A binder for this site on the single-stranded DNA-binding protein from Lewinellaceae has to satisfy a chemically mixed surface. Aromatic and aliphatic side chains lie beside acidic groups and exposed backbone, so covering the nonpolar parts risks burying polar atoms without a partner.

The target sequence is: MNQLTLIGQVRKPMTYHCTEGGRDMLRFAVATGGTETASNSKAGTTYYPALTEHHCIAWGPAALDLHAHLGKGDRLMINGELHYRTHRNRKGDLQRFAEIYVRGYTYL

The starting nanobody is: QVQLQESGGGLVQPGGSLRLSCAASGRIGRILSMSWFRQAPGKEREFVAVAVWSTGSTFYADSVQGRFTVSRDDAKNTVYLQMNSLKPEDTAVYYCAIAILLTRGSAFRYWGQGTQVTVSA

The predicted pose of the binder on its target:
Amino acid sequence: MNQLTLIGQVRKPMTYHCTEGGRDMLRFAVATGGTETASNSKAGTTYYPALTEHHCIAWGPAALDLHAHLGKGDRLMINGELHYRTHRNRKGDLQRFAEIYVRGYTYL
Amino acid sequence: QVQLQESGGGLVQPGGSLRLSCAASGRIGRILSMSWFRQAPGKEREFVAVAVWSTGSTFYADSVQGRFTVSRDDAKNTVYLQMNSLKPEDTAVYYCAIAILLTRGSAFRYWGQGTQVTVSA
Repeated sequence: MNQLTLIGQVRKPMTYHCTEGGRDMLRFAVATGGTETASNSKAGTTYYPALTEHHCIAWGPAALDLHAHLGKGDRLMINGELHYRTHRNRKGDLQRFAEIYVRGYTYL
Repeated sequence: QVQLQESGGGLVQPGGSLRLSCAASGRIGRILSMSWFRQAPGKEREFVAVAVWSTGSTFYADSVQGRFTVSRDDAKNTVYLQMNSLKPEDTAVYYCAIAILLTRGSAFRYWGQGTQVTVSA
């Protein structure tokens, strides 16, 4: 089983592509983790926890729907699959990075 | 709503050429891509070629690579399909499709009515 759930905020830019088979495709990022304020009885303590950005890919009708409806900062719940793609950086090092294949989503 | 008008189909001999056109009109907004598909009798509709407006990229089905060329005219919201070295297996109804982003909350894919291409001796 390969399933994950994310709840987070959409980041710009979103990039429309087509697959080589002519299917609509959208690449976008969802940030999880917090912006948060911690207050005590004296107020004034603020925390800025690290954000994690997740690279998400949607295809077909989902790609068009998401591209049309999502704005910067909108909240989204994603049900998806975790995949890895290998890439060589400019130094020639082999890097793996995560891609989340969107299988379901809910606007929040 | 968007309307697609295909033209340029017809009867041609093997080895010949045709140029298809597809013009989009109506409330287009921003074009994301325009593409060509085809459907032969008794077969499923298949991808032929796509022009992606945002990146300028083009892609082709393996069966037409090197023989067909997709091009566009941004001012006329028109895509073309130049078909060279035509073969009998290219016989099909050719459909134009468009993906658009009109406004937030409005993205659509539209299909044309199709144009017949027949390649026979």

Numbering runs sequentially along each chain and follows no antibody scheme. All structures and binding outcomes here are predictions from a modeled interface, with nothing measured.

The site includes strand residues Y16, C18 and D24 of the target, its E20–G22 turn, a helical stretch from L64 to H69, and D74. Each round makes substitutions in the best nanobody so far, called the baseline, and compares the variant with it.

## Round 1

The substitutions are L32I, S54I and R109K. In the baseline, L32 packs against target Y16 and H67, S54 hydrogen-bonds to the Y16 backbone, and R109 forms a salt bridge with target D24. The combination is predicted to impair binding. No reliable pose emerges, so new contacts are unknown. Even conservative changes alter geometry: isoleucine branches earlier than leucine, and lysine lacks arginine's forked, planar tip.

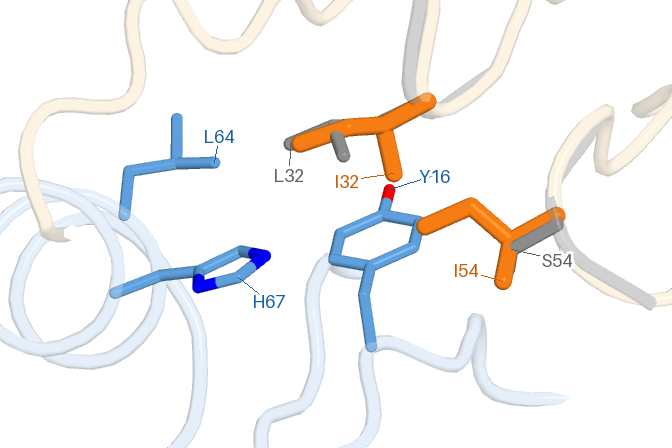
L32I and S54I near target Y16, L64 and H67, overlaid on the baseline pose, with old side chains gray, new ones orange and target residues blue. Only one of the repeated predictions is pictured each time, with dashes for its possible hydrogen bonds; some don't hold up in repeat predictions, and the text doesn't count them.

## Round 2

S54V, R104Y and A107G come next. Besides the S54 hydrogen bond, they involve A107, which rests on target L64, and R104, which pairs with target D74, packs on H69 and hydrogen-bonds to its backbone. The predicted effect is negative. The variant cannot be placed with confidence, but tyrosine has no charge to offer D74, one plausible cost.

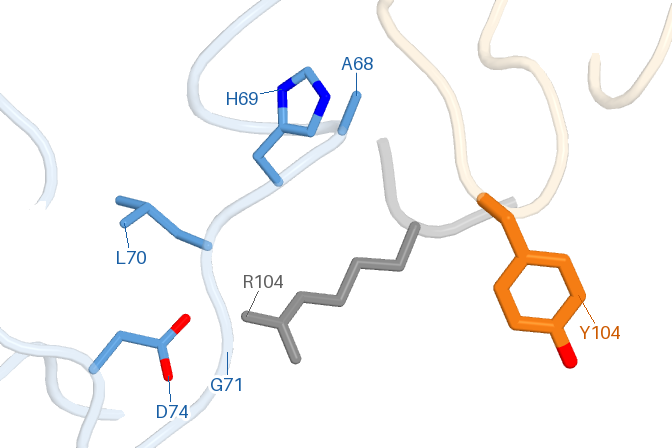
R104Y beside target A68, H69 and D74.

## Round 3

S54Q is combined with G105Q and A107W. S54 binds the target's Y16 backbone, G105 makes a backbone-to-backbone hydrogen bond with target A68, and A107 contacts L64. The set is predicted to be deleterious, and its pose is uncertain. Two small residues close to the helix become much larger, which may crowd it.

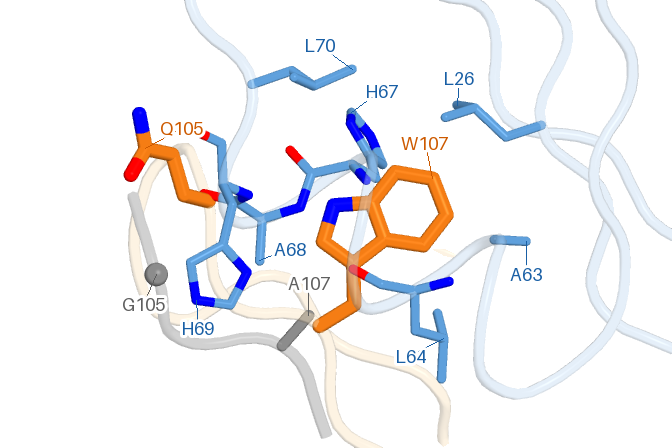
A107W and G105Q overlaid on the baseline pose near target L64, H67 and A68.

## Round 4

This round makes S54Y, S106Y and A107P. S106 only grazes target A68, while S54 and A107 contact target Y16 and L64, respectively. The result is a predicted loss, with no dependable pose. Proline restricts the backbone and the tyrosines add bulk, but these effects cannot be separated.

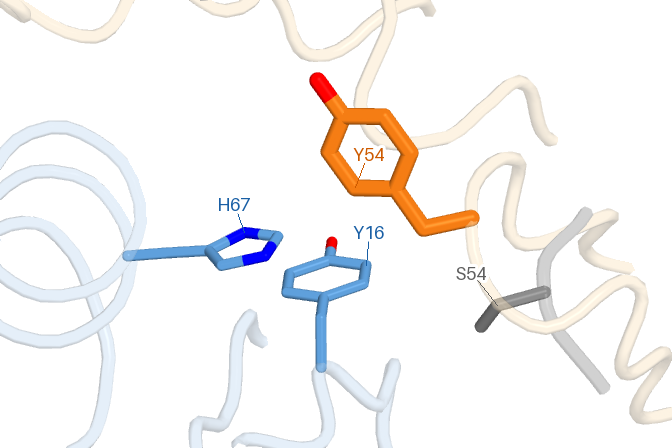
S54Y near target Y16 and H67.

## Round 5

The substitutions are S33A, F59Y and L101I. S33 both packs against and hydrogen-bonds to target Y16, F59 brushes target C18, and L101 packs on target A68. Together they are predicted to weaken binding. The new contacts are unresolved, although alanine necessarily gives up the hydroxyl that serine offers Y16.

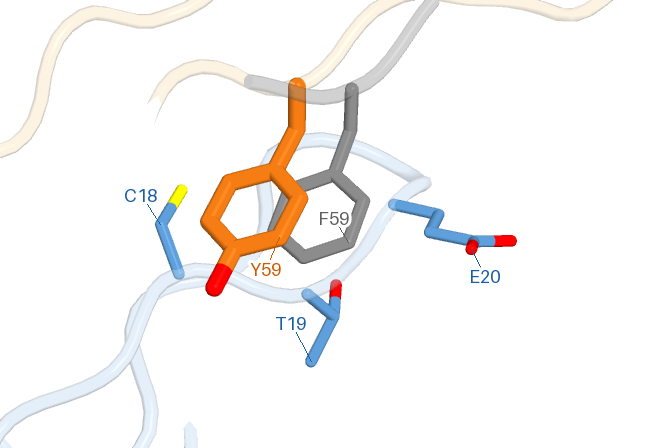
F59Y beside target C18, T19 and E20.

## Round 6

Three arginines change through R30H, R104S and R109F. R30 hydrogen-bonds to target H67, while R104 and R109 pair with target D74 and D24. The predicted effect is negative, and no convincing pose is found. Neither serine nor phenylalanine can form a salt bridge, so lost charge complementarity is a reasonable inference.

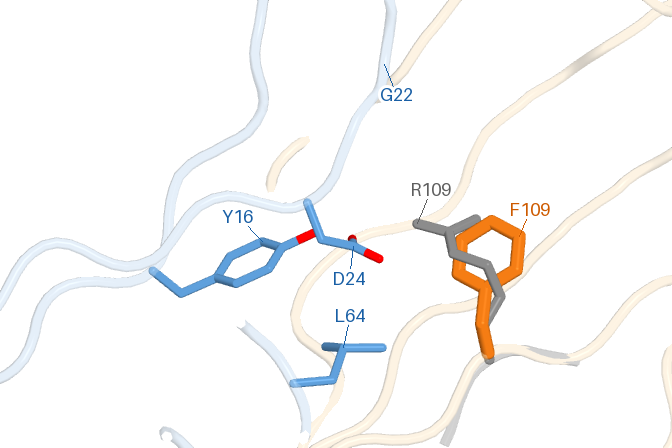
R109F overlaid on the baseline pose near target Y16, G22, D24 and L64.

## Round 7

A107V and F108Y alter neighbors in CDR3. A107 packs on target L64, which F108 touches only lightly. The pair is predicted to impair binding and leaves the pose in doubt. A branched side chain at 107 may be too large so near the helix, though the tyrosine's effect is not separated from it.

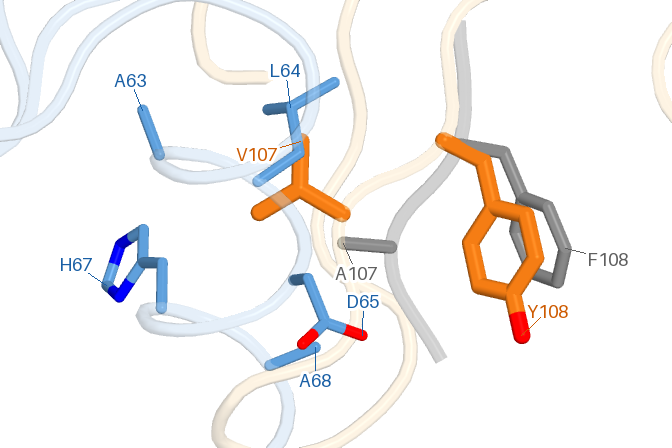
A107V and F108Y overlaid on the baseline pose near target L64, D65 and A68.

## Round 8

L32A and R109L replace the leucine against target Y16 and H67 and the arginine paired with target D24. The outcome is a predicted loss, without a trustworthy pose. Alanine offers less surface to the two rings, and leucine cannot balance a carboxylate. Either could account for the result.

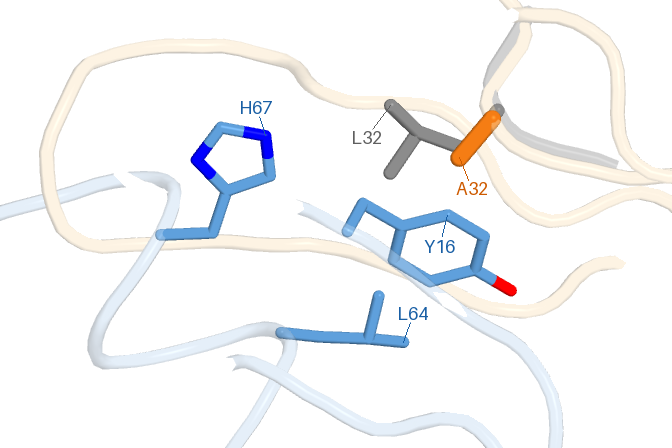
L32A overlaid on the baseline pose near target Y16, L64 and H67.

## Round 9

L101V, T103V and R104P all fall in CDR3. L101 packs on target A68, T103 skims it, and R104 engages target H69 and D74. The combination is predicted to be deleterious. Its binding geometry is unsettled, but proline removes both the charge and the backbone NH at 104, and valine shortens the reach at 101.

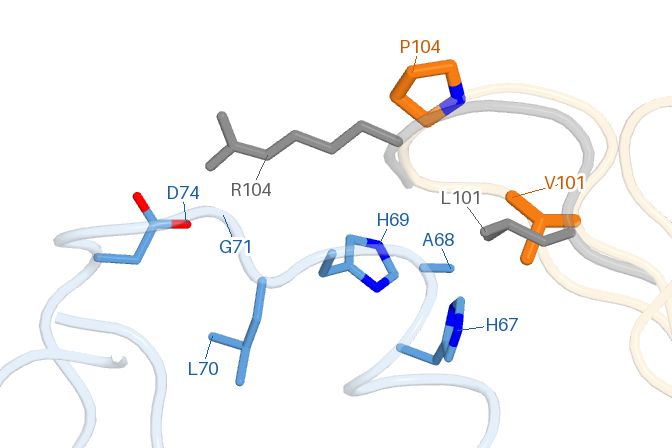
R104P and L101V near target H67, A68, H69 and D74.

## Round 10

L101Y, R104M and A107P change the residues contacting target A68, H69 with D74, and L64, respectively. They are predicted to weaken binding, and the model yields no firm pose. Methionine keeps much of arginine's length without its charge, so the result fits a need for the salt bridge, though the other substitutions could also explain it.

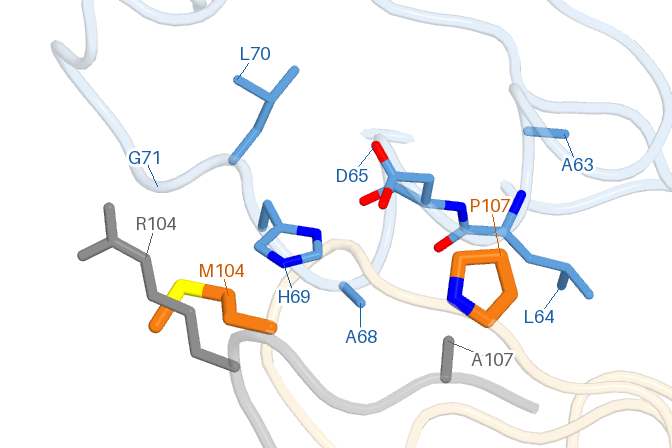
R104M and A107P overlaid on the baseline pose near target L64, A68 and H69.

## Round 11

The substitutions are F59I and A99S. F59 has only marginal contact with target C18, as does A99 with target Y16, D24 and L64. The pair is predicted to improve binding greatly, and both enter the baseline.

I59 now packs on C18, and S99 hydrogen-bonds to D24. Elsewhere, R109 gains a hydrogen bond to the target's G22 backbone, while R104 stops packing on H69. Isoleucine probably fits the cysteine better than a flat ring does, and serine supplies a donor to the carboxylate with little added volume. Their shares of the gain are unknown.

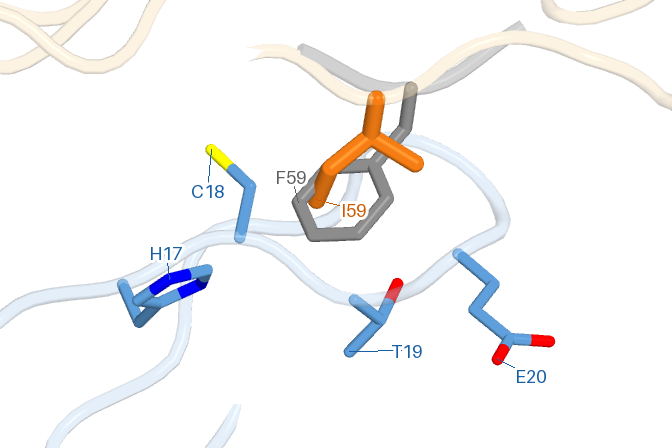
F59I beside target H17, C18, T19 and E20.

## Round 12

I28T, T103G and A107G each make a side chain smaller. I28 has no persistent target contact, T103 grazes target A68, and A107 packs on target L64. The set is predicted to be beneficial, and all three are carried forward.

T28 remains without steady contact, G103 brushes A68, and G107 brushes L64 and A68. Meanwhile S99 gains packing on L64, and L101 on target H67. The glycines may let CDR3 settle against the helix. A107G also appears in the predicted loss of round 2, so a group's outcome need not describe each member.

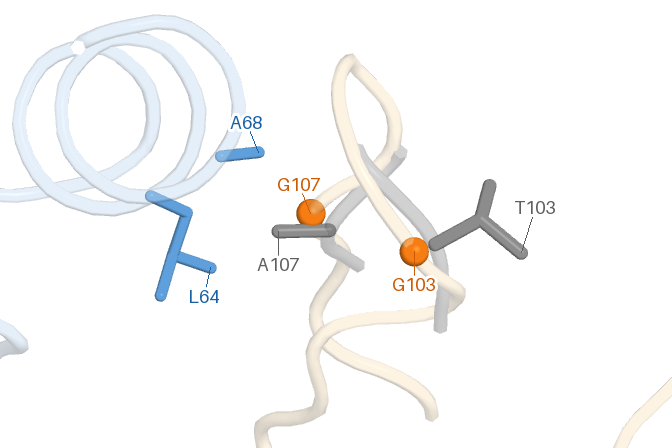
A107G and T103G near target L64 and A68.

## Round 13

Next come L102A, S106L and F108Y. L102 makes no steady contact, while S106 and F108 lightly touch target A68 and L64, respectively. The result is a predicted gain, and this variant becomes the baseline. The new residues contact the target just as little as the old, so the contacts leave the gain unexplained. F108Y, part of round 7's predicted loss, is at least tolerated here.

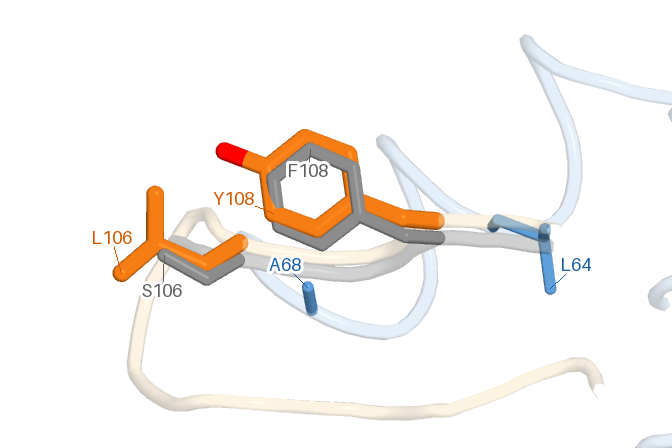
S106L and F108Y near target L64 and A68.

## Round 14

L32M is paired with S99N. L32 lies against target Y16 and H67, and S99 hydrogen-bonds to target D24 while packing on L64. The predicted effect is strongly negative, with no reliable pose. Asparagine can still donate a hydrogen bond but may not fit the serine's space, and flexible methionine may match the rings less well than leucine.

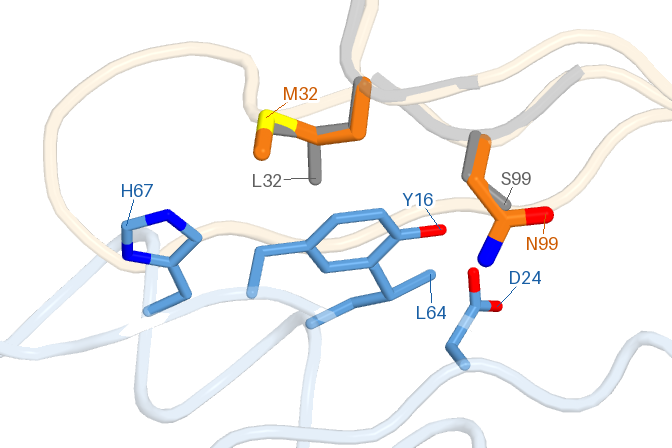
L32M and S99N overlaid on the baseline pose near target Y16, D24, L64 and H67.

## Round 15

The substitutions are R30S and G105I. R30 no longer has a steady target contact in this baseline, whereas G105 retains its backbone hydrogen bond with target A68. The pair is predicted to impair binding severely.

S30 likewise makes no steady contact, and the backbone of I105 bonds to target H69 instead of A68. The switch suggests that a branched side chain displaces the loop, although an indirect effect of R30S remains possible.

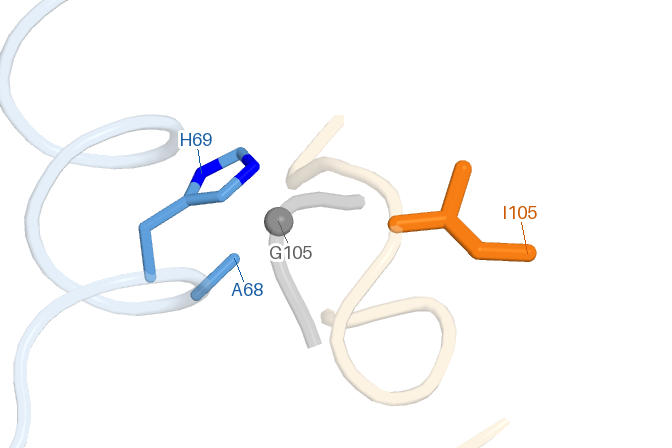
G105I beside target A68 and H69.

## Round 16

L101T accompanies the reversion Y108F. L101 packs on target H67 and A68, and Y108 skims target L64. The variant is predicted to weaken binding.

T101 and F108 keep those same contacts, but nanobody L32 loses its packing on H67. The shorter, more polar threonine may support this nonpolar cluster less well, though the lost tyrosine hydroxyl could also matter.

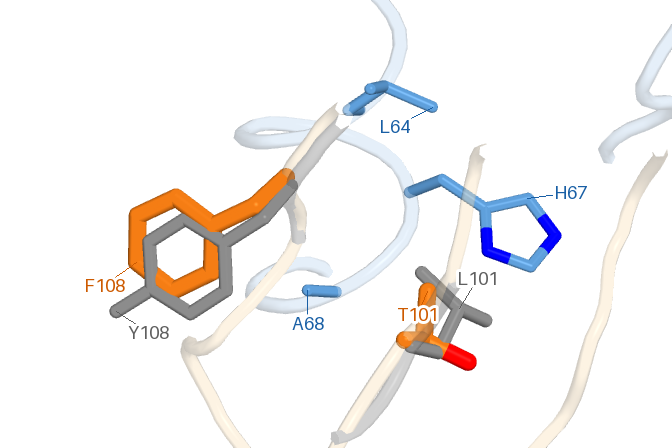
L101T and Y108F near target L64, H67 and A68.

## Round 17

L32Y, S99R and L101T replace residues that contact target Y16 and H67, D24 and L64, and H67 and A68, respectively. The outcome is a large predicted loss, and the variant cannot be confidently positioned. Arginine complements D24 in charge, but it and tyrosine probably demand more room than these positions offer.

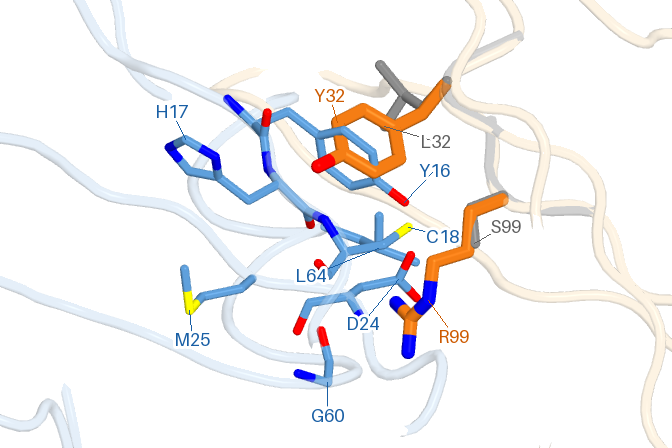
L32Y and S99R overlaid on the baseline pose near target Y16, D24 and L64.

## Round 18

This round makes R104V and G107F. R104 forms its salt bridge with target D74, and G107 lightly touches target L64, D65 and A68. The pair is predicted to be strongly deleterious, with no credible pose. Valine cannot pair with the aspartate, and a phenyl ring at 107 may hold the loop away from the helix.

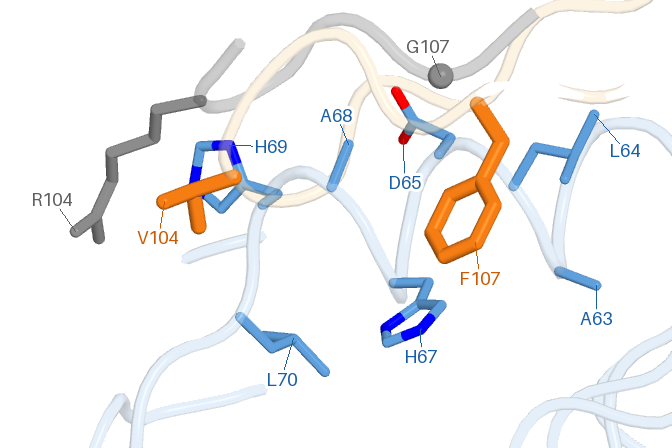
G107F and R104V overlaid on the baseline pose near target L64, D65, A68 and H69.

## Round 19

S99A is combined with L101T. S99 bonds to target D24 and packs on L64, while L101 covers target H67 and A68. The predicted effect is strongly negative.

Both new residues preserve the packing, but the hydrogen bond from 99 to D24 disappears, as does that from R109 to the target's G22 backbone. Both bonds first appeared in round 11. Since L101T accompanies a smaller predicted loss in round 16, the serine hydroxyl probably matters, perhaps by helping to position R109. Neither round tests a substitution alone.

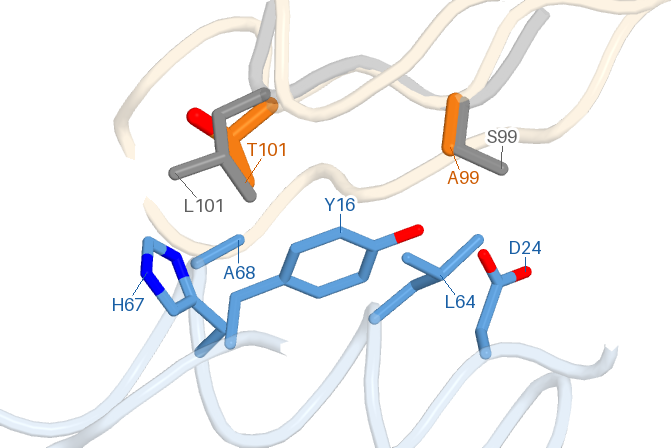
L101T and S99A near target D24, L64, H67 and A68.

## The resulting design

The best design is that of round 13, carrying I28T, F59I, A99S, L102A, T103G, S106L, A107G and F108Y. It is predicted to bind far better than the starting nanobody, and its interface is modeled with confidence.

Its sequence is: QVQLQESGGGLVQPGGSLRLSCAASGRTGRILSMSWFRQAPGKEREFVAVAVWSTGSTIYADSVQGRFTVSRDDAKNTVYLQMNSLKPEDTAVYYCAISILAGRGLGYRYWGQGTQVTVSA

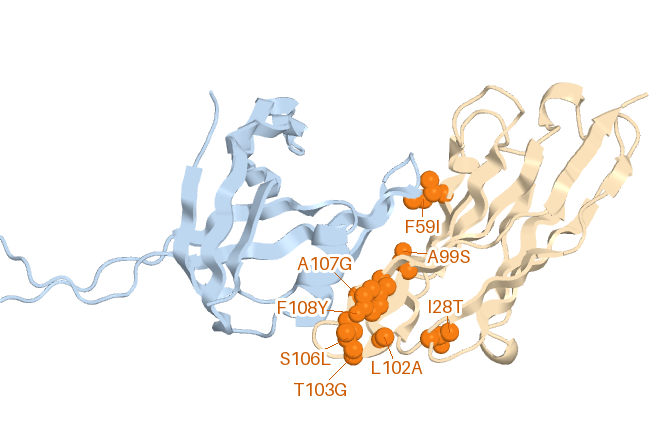
The final complex, with the target pale blue, the nanobody pale orange and side chains that differ from the start shown as orange spheres.

Against the target's strand and turn, the predictions favor close, largely nonpolar packing. Nanobody L32, S33 and V52 meet Y16, with S33 adding a hydrogen bond. V50, V52 and I59 cover C18, while framework F47 lies on E20–G22 and F37 on G22.

For the target's aspartates, the predictions favor well-placed polar partners: R104 for D74, and both R109 and the small hydroxyl of S99 for D24. Along the target helix they favor leucines at nanobody positions 32 and 101 against H67, glycine at 105 for the backbone bond to A68, and very little bulk at 107.

The changes to avoid are replacing arginine at 104 or 109, reshaping the two leucines, enlarging 105 or 107 beyond their starting size, and exchanging S99 for a bulkier or nonpolar residue. Because every substitution was tested in combination, these preferences remain inferences from the predicted pattern.